The target was the CRISPR-associated protein Cas8c/Csd1 (subtype I-C/Dvulg) from Lachnospiraceae, possibly just one domain of it.

Target sequence: MSLNEESRNRDYLYGRLLAMADRIEYRTFDRDEDGKRVTNAKRYMNAFAQHPYQTWKVLEERIQPYLQKLDIKERNSYNKTLDEIYELFDEKEFTNNDRLEGLYLLGYHSQSYELKYRPKKAEEEKE

Starting antibody Fv: VH: EVKLQESGGGLVQPGGSLKLSCATSGFKLSSFDMYWVRQTPEKRLEWVAYINHDDTEIYYPDTVKGRFTISRDNAKNTLYLQMSRLKSEDTAMYYCARATLGGIIPYWGQGTTVTVSS VL: DIVLTQSPSSLSASLGDTITITCHASQNIKLSLSWYQQKPGNIPKLLIYKVFNHRTGVPSRFSGSGSGTGFTLTISSLQPEDIATYYCQQYYDKRITFGGGTKLEIK

Co-folded model of the target and the binder:
Amino acid sequence: MSLNEESRNRDYLYGRLLAMADRIEYRTFDRDEDGKRVTNAKRYMNAFAQHPYQTWKVLEERIQPYLQKLDIKERNSYNKTLDEIYELFDEKEFTNNDRLEGLYLLGYHSQSYELKYRPKKAEEEKE
Amino acid sequence: EVKLQESGGGLVQPGGSLKLSCATSGFKLSSFDMYWVRQTPEKRLEWVAYINHDDTEIYYPDTVKGRFTISRDNAKNTLYLQMSRLKSEDTAMYYCARATLGGIIPYWGQGTTVTVSS
Amino acid sequence: DIVLTQSPSSLSASLGDTITITCHASQNIKLSLSWYQQKPGNIPKLLIYKVFNHRTGVPSRFSGSGSGTGFTLTISSLQPEDIATYYCQQYYDKRITFGGGTKLEIK
Repeated sequence: MSLNEESRNRDYLYGRLLAMADRIEYRTFDRDEDGKRVTNAKRYMNAFAQHPYQTWKVLEERIQPYLQKLDIKERNSYNKTLDEIYELFDEKEFTNNDRLEGLYLLGYHSQSYELKYRPKKAEEEKE
Repeated sequence: EVKLQESGGGLVQPGGSLKLSCATSGFKLSSFDMYWVRQTPEKRLEWVAYINHDDTEIYYPDTVKGRFTISRDNAKNTLYLQMSRLKSEDTAMYYCARATLGGIIPYWGQGTTVTVSS
Repeated sequence: DIVLTQSPSSLSASLGDTITITCHASQNIKLSLSWYQQKPGNIPKLLIYKVFNHRTGVPSRFSGSGSGTGFTLTISSLQPEDIATYYCQQYYDKRITFGGGTKLEIK
């Protein structure tokens, strides 16, 4: 399942954001919590599909404490990916709160696969 | 590549008028919120005009309200700032800025200088 | 409008130091705060947005923290290229405002 890093489609990009929120929180779970906790991304998945702009504002705020728990290399990698996704949105499409259609699931699963099996290398520090 | 290129600055007497232009490329102007932001000689940054992507929201700070008018021509990919009744405190570098995500400013033009000398 | 009070207005530090710049908002702005760097002779450059998020290409030695009304930019392992004026900016509403700036000098 290949991630399209150049797609500017609103639904695809929101799907990628949902996957990022899921991964960031999941990566903070203890081993004994795996399979027992549900991330905020999964809890709000239906609301996100119906009202993506408004629901993303909630999710983005809620994932910040989890993002801060991660080590600096992993945190920087996720922040880089988030910045790349945001750069692809135009403001008109980002603020469009109409329900998501077809391509958001493709964006979600493609981004999730990339995070699990092909994690982005942390940006190297200069000497 | 996103490019913003201001023009129209210059030296003007108090009470005068200038119209600034911002030529844009590398993005669809009708899809983004835009700002004019100025930097005073004291290096303070101040927004002076805002227009949202569909022209339904336009805001100015009280310091320029009634004197400055932001507009754009999407067909020409150009943003404008009409300035009237200029004062010495309007002396600044004027930047055109493309906003994203509700007011984050990742893209700034090079600026055009407006000098209002009495 | 929302007032941002930035401190200190200037500071001087040595290479390799860690420094902290603070920004206080006159009301709760949640996470709607950005940091900009302006090197002498250059235009402002976005470093950090949403308090914590690095713009692509920003070194990891820059970090943001805070929420609500109190915010901090920390620069560790100071480098010569960090000579600049730093500004905080709120975007809680469309009437964006900036802090007064912090001029950083390396001695």

All structures and outcomes described here were predicted by computation, and none was measured in an experiment.

The first mutant carried L:Phe52Pro (H: and L: mark the antibody's heavy and light chains, target residues have no prefix, and each chain is numbered sequentially). In the starting design, which served as the current lead, this CDR-L2 phenylalanine lay against Gln64 and Gln68 on a target helix. The mutant was predicted to bind far less well than the current lead. It could not be placed on the target with confidence. Proline removed the broad aromatic face and restricted the loop backbone, and either change could have been responsible.

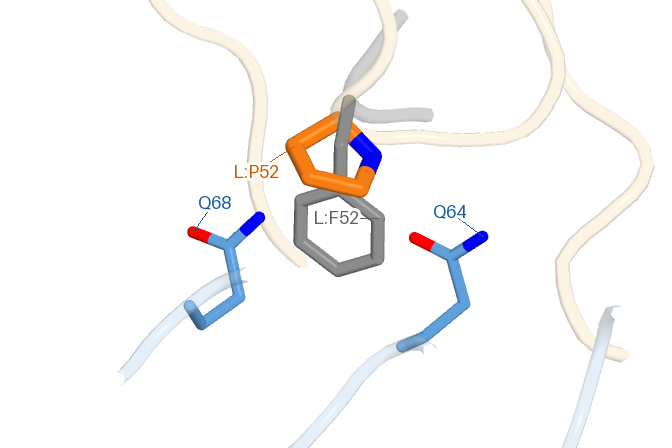
L:Phe52Pro near Gln64 and Gln68, overlaid on the earlier pose, with the old side chain in gray, the new one in orange and target residues in blue. Dashes in these pictures mark polar contacts in a single prediction; the text counts only contacts that most of the models share.

The next mutation, L:Phe52Gly, replaced the same ring that rested on Gln64 and Gln68. It was predicted to be strongly unfavorable for binding. Again no reliable pose emerged. Glycine is as flexible as proline is rigid, so the shared result pointed to the missing ring as the likelier cause.

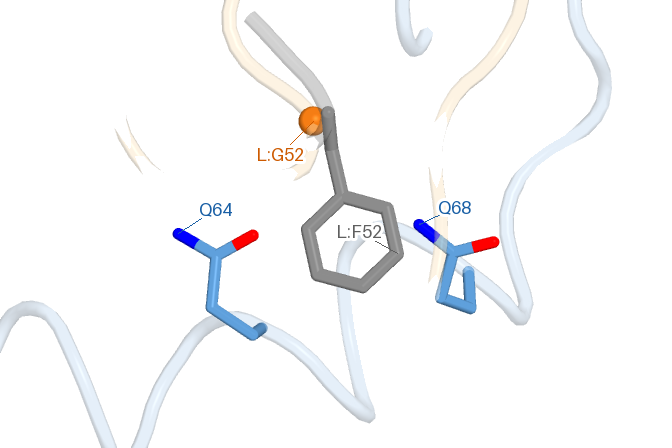
L:Phe52Gly with target residues Gln64 and Gln68.

L:Phe52Asn put a small amide in place of the ring beside the two glutamines. Given this mutation, the antibody was expected to fall short of the current lead in binding, though by less than the previous two mutants. Its placement remained uncertain. An amide can in principle hydrogen-bond to glutamine, but this apparently did not make up for the lost nonpolar surface.

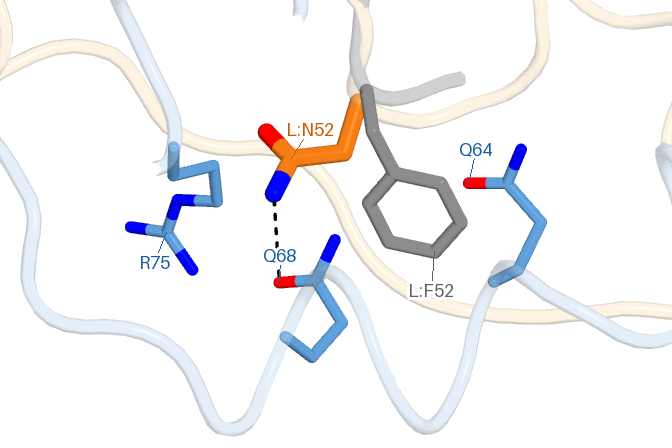
L:Phe52Asn with target residues Gln64, Gln68 and Arg75.

In CDR-H3, H:Gly102Ser added a small polar side chain to a residue whose backbone formed a hydrogen bond with Glu91. The resulting antibody underperformed the current lead in predicted binding. No dependable pose was found, so the contacts offered no explanation. One possibility was that a hydroxyl was a poor match for the nearby nonpolar surface of Phe94.

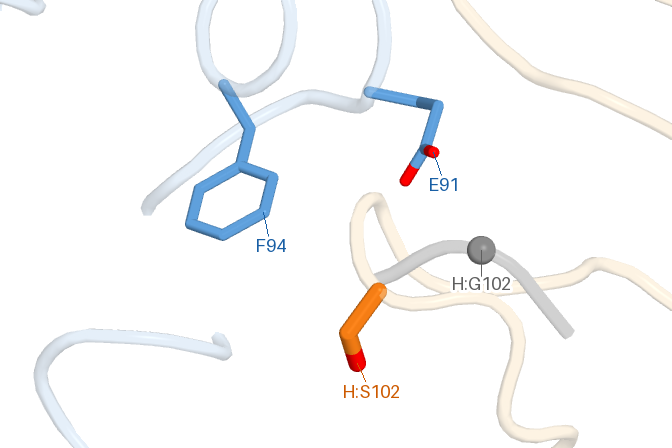
H:Gly102Ser near Glu91 and Phe94, overlaid on the earlier pose.

L:Asn53Val changed a CDR-L2 residue that only grazed Gln64, Asn79 and Leu82. The mutation was computed to be highly unfavorable for binding. The mutant had no well-defined position on the target, a larger effect than such light contacts would suggest. Valine lacks hydrogen-bonding groups on its side chain, and the asparagine amide may have been needed to suit its polar neighbors or to shape the loop.

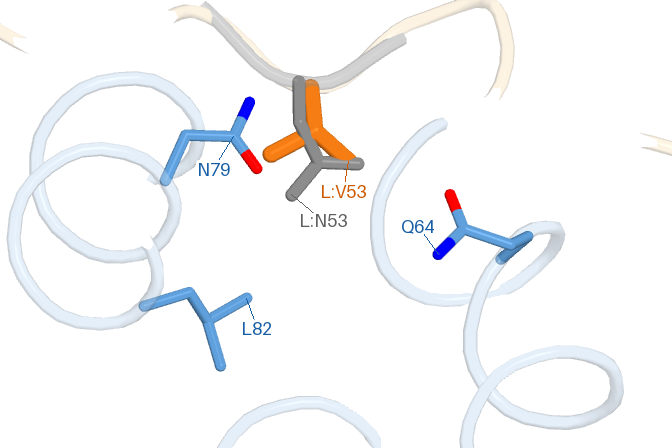
L:Asn53Val near Gln64, Asn79 and Leu82, overlaid on the earlier pose.

H:Gly102Leu returned to the glycine whose backbone bonded to Glu91, this time with a large nonpolar side chain. With it, the antibody was expected to surpass the current lead in binding by a wide margin. The pose shifted, and the leucine settled against Tyr86. H:Leu101 gained contact with Phe89, H:His53 met Glu91, and H:Lys28 formed a salt bridge with Asp90. In exchange, H:Phe32 left Asp90, and the hydrogen bonds from the H:Leu101 backbone to Glu91 and from H:Tyr107 to Glu87 were lost. Leucine probably succeeded where serine had not because it could bury hydrophobic surface against the target's aromatic residues, although the rearrangement may also have contributed. This mutant became the current lead.

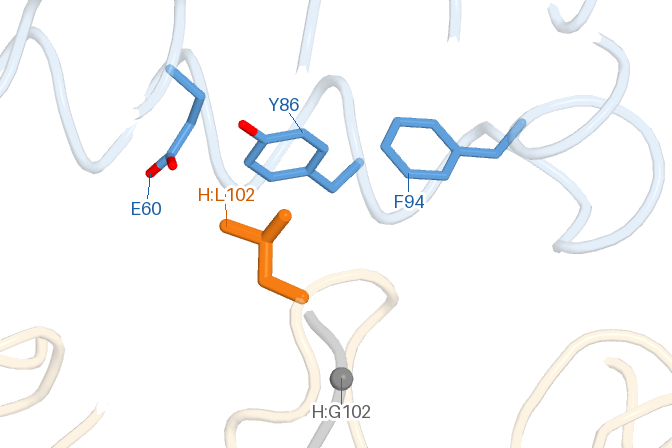
H:Gly102Leu with Glu60, Tyr86 and Phe94, the old binder overlaid on the new pose.

On this background, L:Lys50Gln altered a CDR-L2 lysine that lay along Glu60 and Gln64 and formed a salt bridge with Glu60. The mutant was modelled as a much weaker binder than the current lead. It yielded no trustworthy pose. Glutamine is fairly long and polar but carries no charge, which suggested that the attraction to Glu60 helped hold the light chain in place.

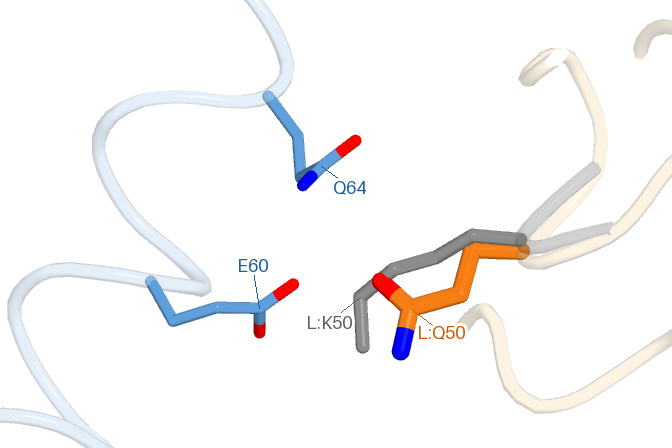
L:Lys50Gln near Glu60 and Gln64, overlaid on the earlier pose.

L:Asn53Gly removed a side chain that, in the shifted pose, hydrogen-bonded to Gln64 and Asn79 and nestled against the latter. The change was predicted to be very unfavorable for binding. The antibody could no longer be positioned reliably. Since both valine and glycine had fared badly here, the amide itself seemed to matter, plausibly because it can both donate and accept hydrogen bonds with the target's amides.

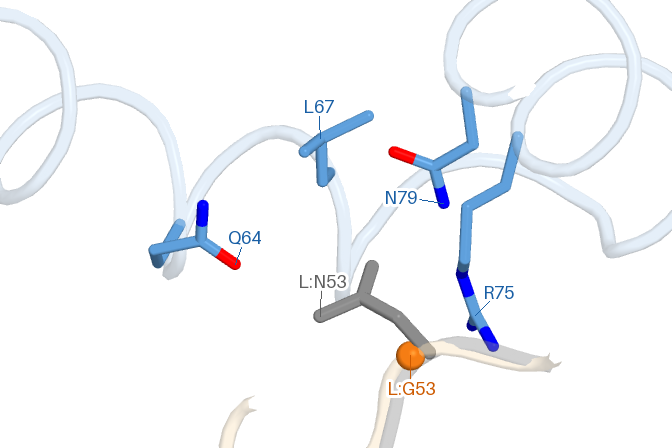
L:Asn53Gly near Gln64, Leu67, Arg75 and Asn79, overlaid on the earlier pose.

L:Phe52Leu revisited the CDR-L2 phenylalanine, which now touched Leu67 and Arg75 as well as Gln64 and Gln68. Given this mutation, binding was expected to fall far short of that of the current lead. The pose was once more uncertain, so hydrophobicity alone was apparently not enough. All the substitutions at this position were consistent with a need for a large, flat ring, which can cover the aliphatic parts of several side chains at once.

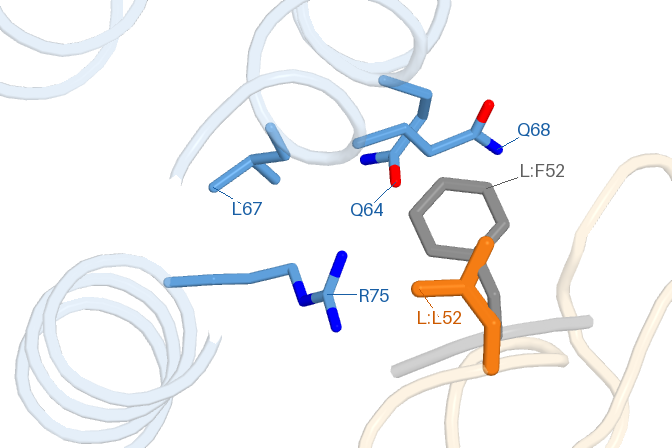
L:Phe52Leu with target residues Gln64, Leu67, Gln68 and Arg75.

H:Thr100Arg lengthened a CDR-H3 residue that only brushed Glu87 and gave it a positive charge. The mutant outperformed the current lead in predicted binding. The arginine formed a salt bridge with Asp83 and lay against Tyr86, while H:Leu102 gained contact with Phe94. Arginine probably suited this acidic and aromatic stretch of helix because it could reach a carboxylate while resting on the tyrosine ring. The mutation was kept, so the current lead now carried both H:Gly102Leu and H:Thr100Arg.

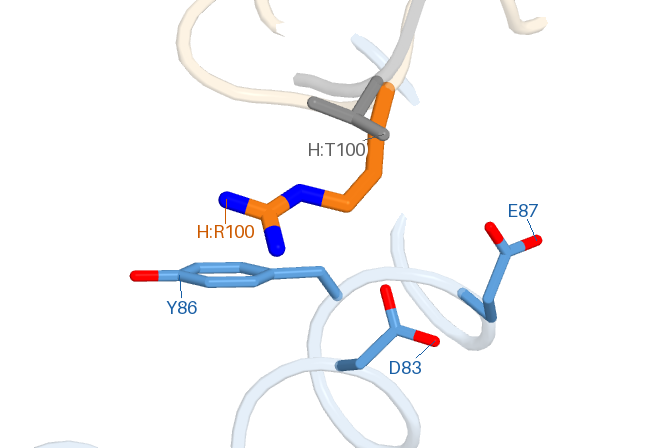
H:Thr100Arg with target residues Asp83, Tyr86 and Glu87.

L:Tyr49Thr shortened a framework residue just before CDR-L2. The tyrosine had touched Asp83 and Tyr86 in the starting design, but in the current lead it made only glancing contact with Asn79. The mutation was computed to be markedly unfavorable for binding. The threonine made no consistent contact with the target, and H:Leu102 lost its hold on Glu60, Tyr86 and Phe94. Added contact between L:Lys50 and Glu60 and a salt bridge from L:Arg55 to Asp83 did not compensate. The tyrosine may have acted indirectly, by supporting the position of CDR-H3.

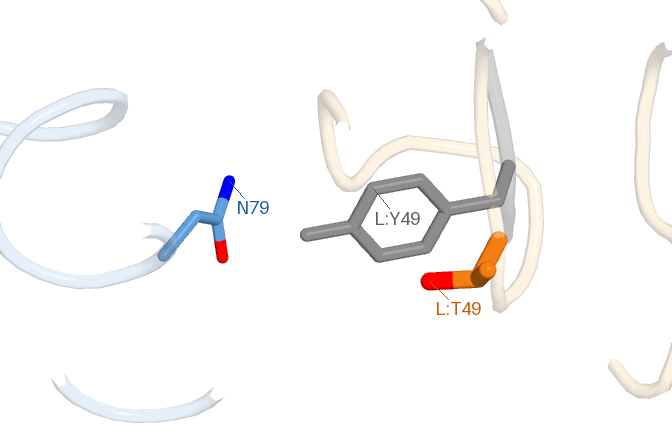
L:Tyr49Thr with target residue Asn79.

L:His54Leu replaced a CDR-L2 histidine that leaned against Ile72. The antibody bearing it was expected to trail far behind the current lead in binding. Although leucine might seem a natural partner for isoleucine, it formed no lasting contact with the target. H:Asp33, H:Tyr107 and L:Lys50 gained contacts with Glu91, Glu87 and Glu60, respectively, but H:Leu102 again came away from Glu60, Tyr86 and Phe94. The histidine perhaps helped set the angle at which the antibody sat, so that a light-chain change disturbed heavy-chain packing.

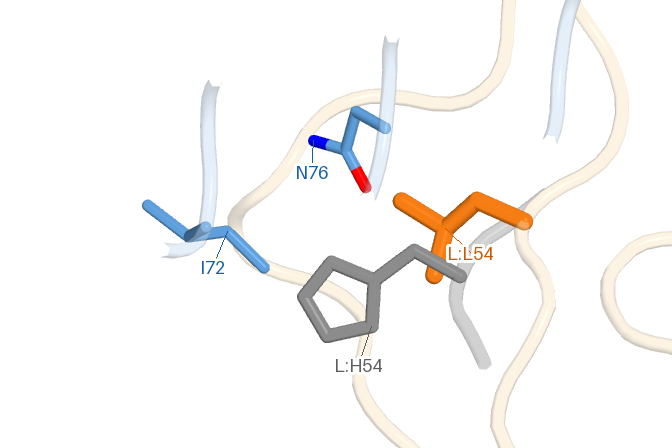
L:His54Leu with target residues Ile72 and Asn76.

In CDR-H1, H:Ser31Lys changed a serine that touched Asp90 and shared a main-chain hydrogen bond with Glu91. This mutant was predicted to bind much less well than the current lead. Yet the lysine kept both interactions and added a salt bridge to Asp90, and H:Asp33 gained contact with Glu91. The contacts did not clearly explain the result, although closer contact between those last two acidic residues could have been costly. A new salt bridge was evidently no guarantee of better predicted binding.

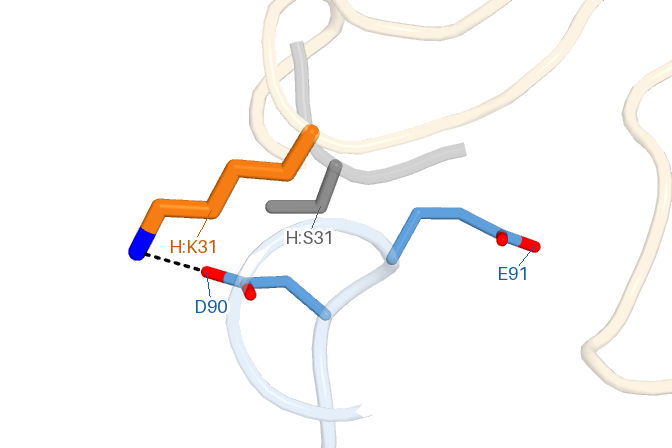
H:Ser31Lys with target residues Asp90 and Glu91.

H:His53Phe exchanged one ring for another at a CDR-H2 position that rested on Glu91 and Lys92. The mutation was predicted to be favorable for binding. The phenylalanine touched the same residues, so no new partner accounted for the gain. Its larger, less polar ring may have covered the aliphatic stems of those side chains better and been easier to shield from water. This mutant became the current lead.

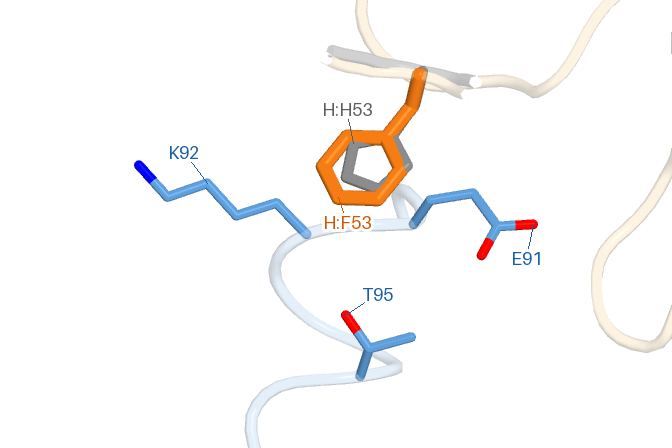
H:His53Phe with target residues Glu91, Lys92 and Thr95.

The best design overall thus combined H:His53Phe, H:Thr100Arg and H:Gly102Leu with an unchanged light chain. It had a confidently modelled interface and was predicted to bind far better than the starting antibody.

Final antibody Fv: VH: EVKLQESGGGLVQPGGSLKLSCATSGFKLSSFDMYWVRQTPEKRLEWVAYINFDDTEIYYPDTVKGRFTISRDNAKNTLYLQMSRLKSEDTAMYYCARARLLGIIPYWGQGTTVTVSS VL: DIVLTQSPSSLSASLGDTITITCHASQNIKLSLSWYQQKPGNIPKLLIYKVFNHRTGVPSRFSGSGSGTGFTLTISSLQPEDIATYYCQQYYDKRITFGGGTKLEIK

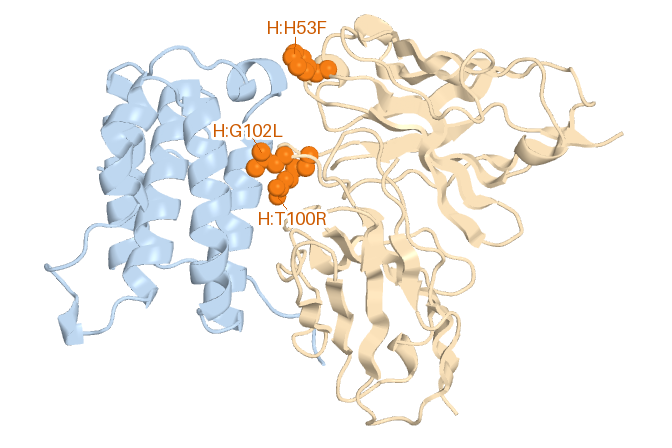
The final complex, with the target in pale blue, the binder in pale orange and the side chains that differ from the start as orange spheres.

Taken together, the predictions favored a binder that covered the target's aromatic patch with nonpolar side chains and met the surrounding acids with well-placed positive charges. H:Leu101 and H:Leu102 together covered Tyr86, Phe89 and Phe94, while H:Arg100 paired with Asp83 and L:Lys50 with Glu60. H:Arg98 also paired with Glu87, though neither it nor H:Leu101 was varied. Phenylalanine was preferred both at H:53, over Glu91 and Lys92, and at L:52, over Gln64, Leu67, Gln68 and Arg75. An amide was favored at L:53, between Gln64 and Asn79, as were histidine at L:54 beside Ile72, tyrosine at L:49 and the small serine at H:31.

The predictions argued against giving up the aromatic ring at L:52 or L:49, the charge at L:50, the amide at L:53 or the histidine at L:54. They also disfavored serine at H:102, beside the aromatic patch, and lysine at H:31, despite its acidic neighbors. For this target, they favored leaving CDR-L2 intact and fitting the heavy-chain loops more closely to the surface from Asp83 to Phe94.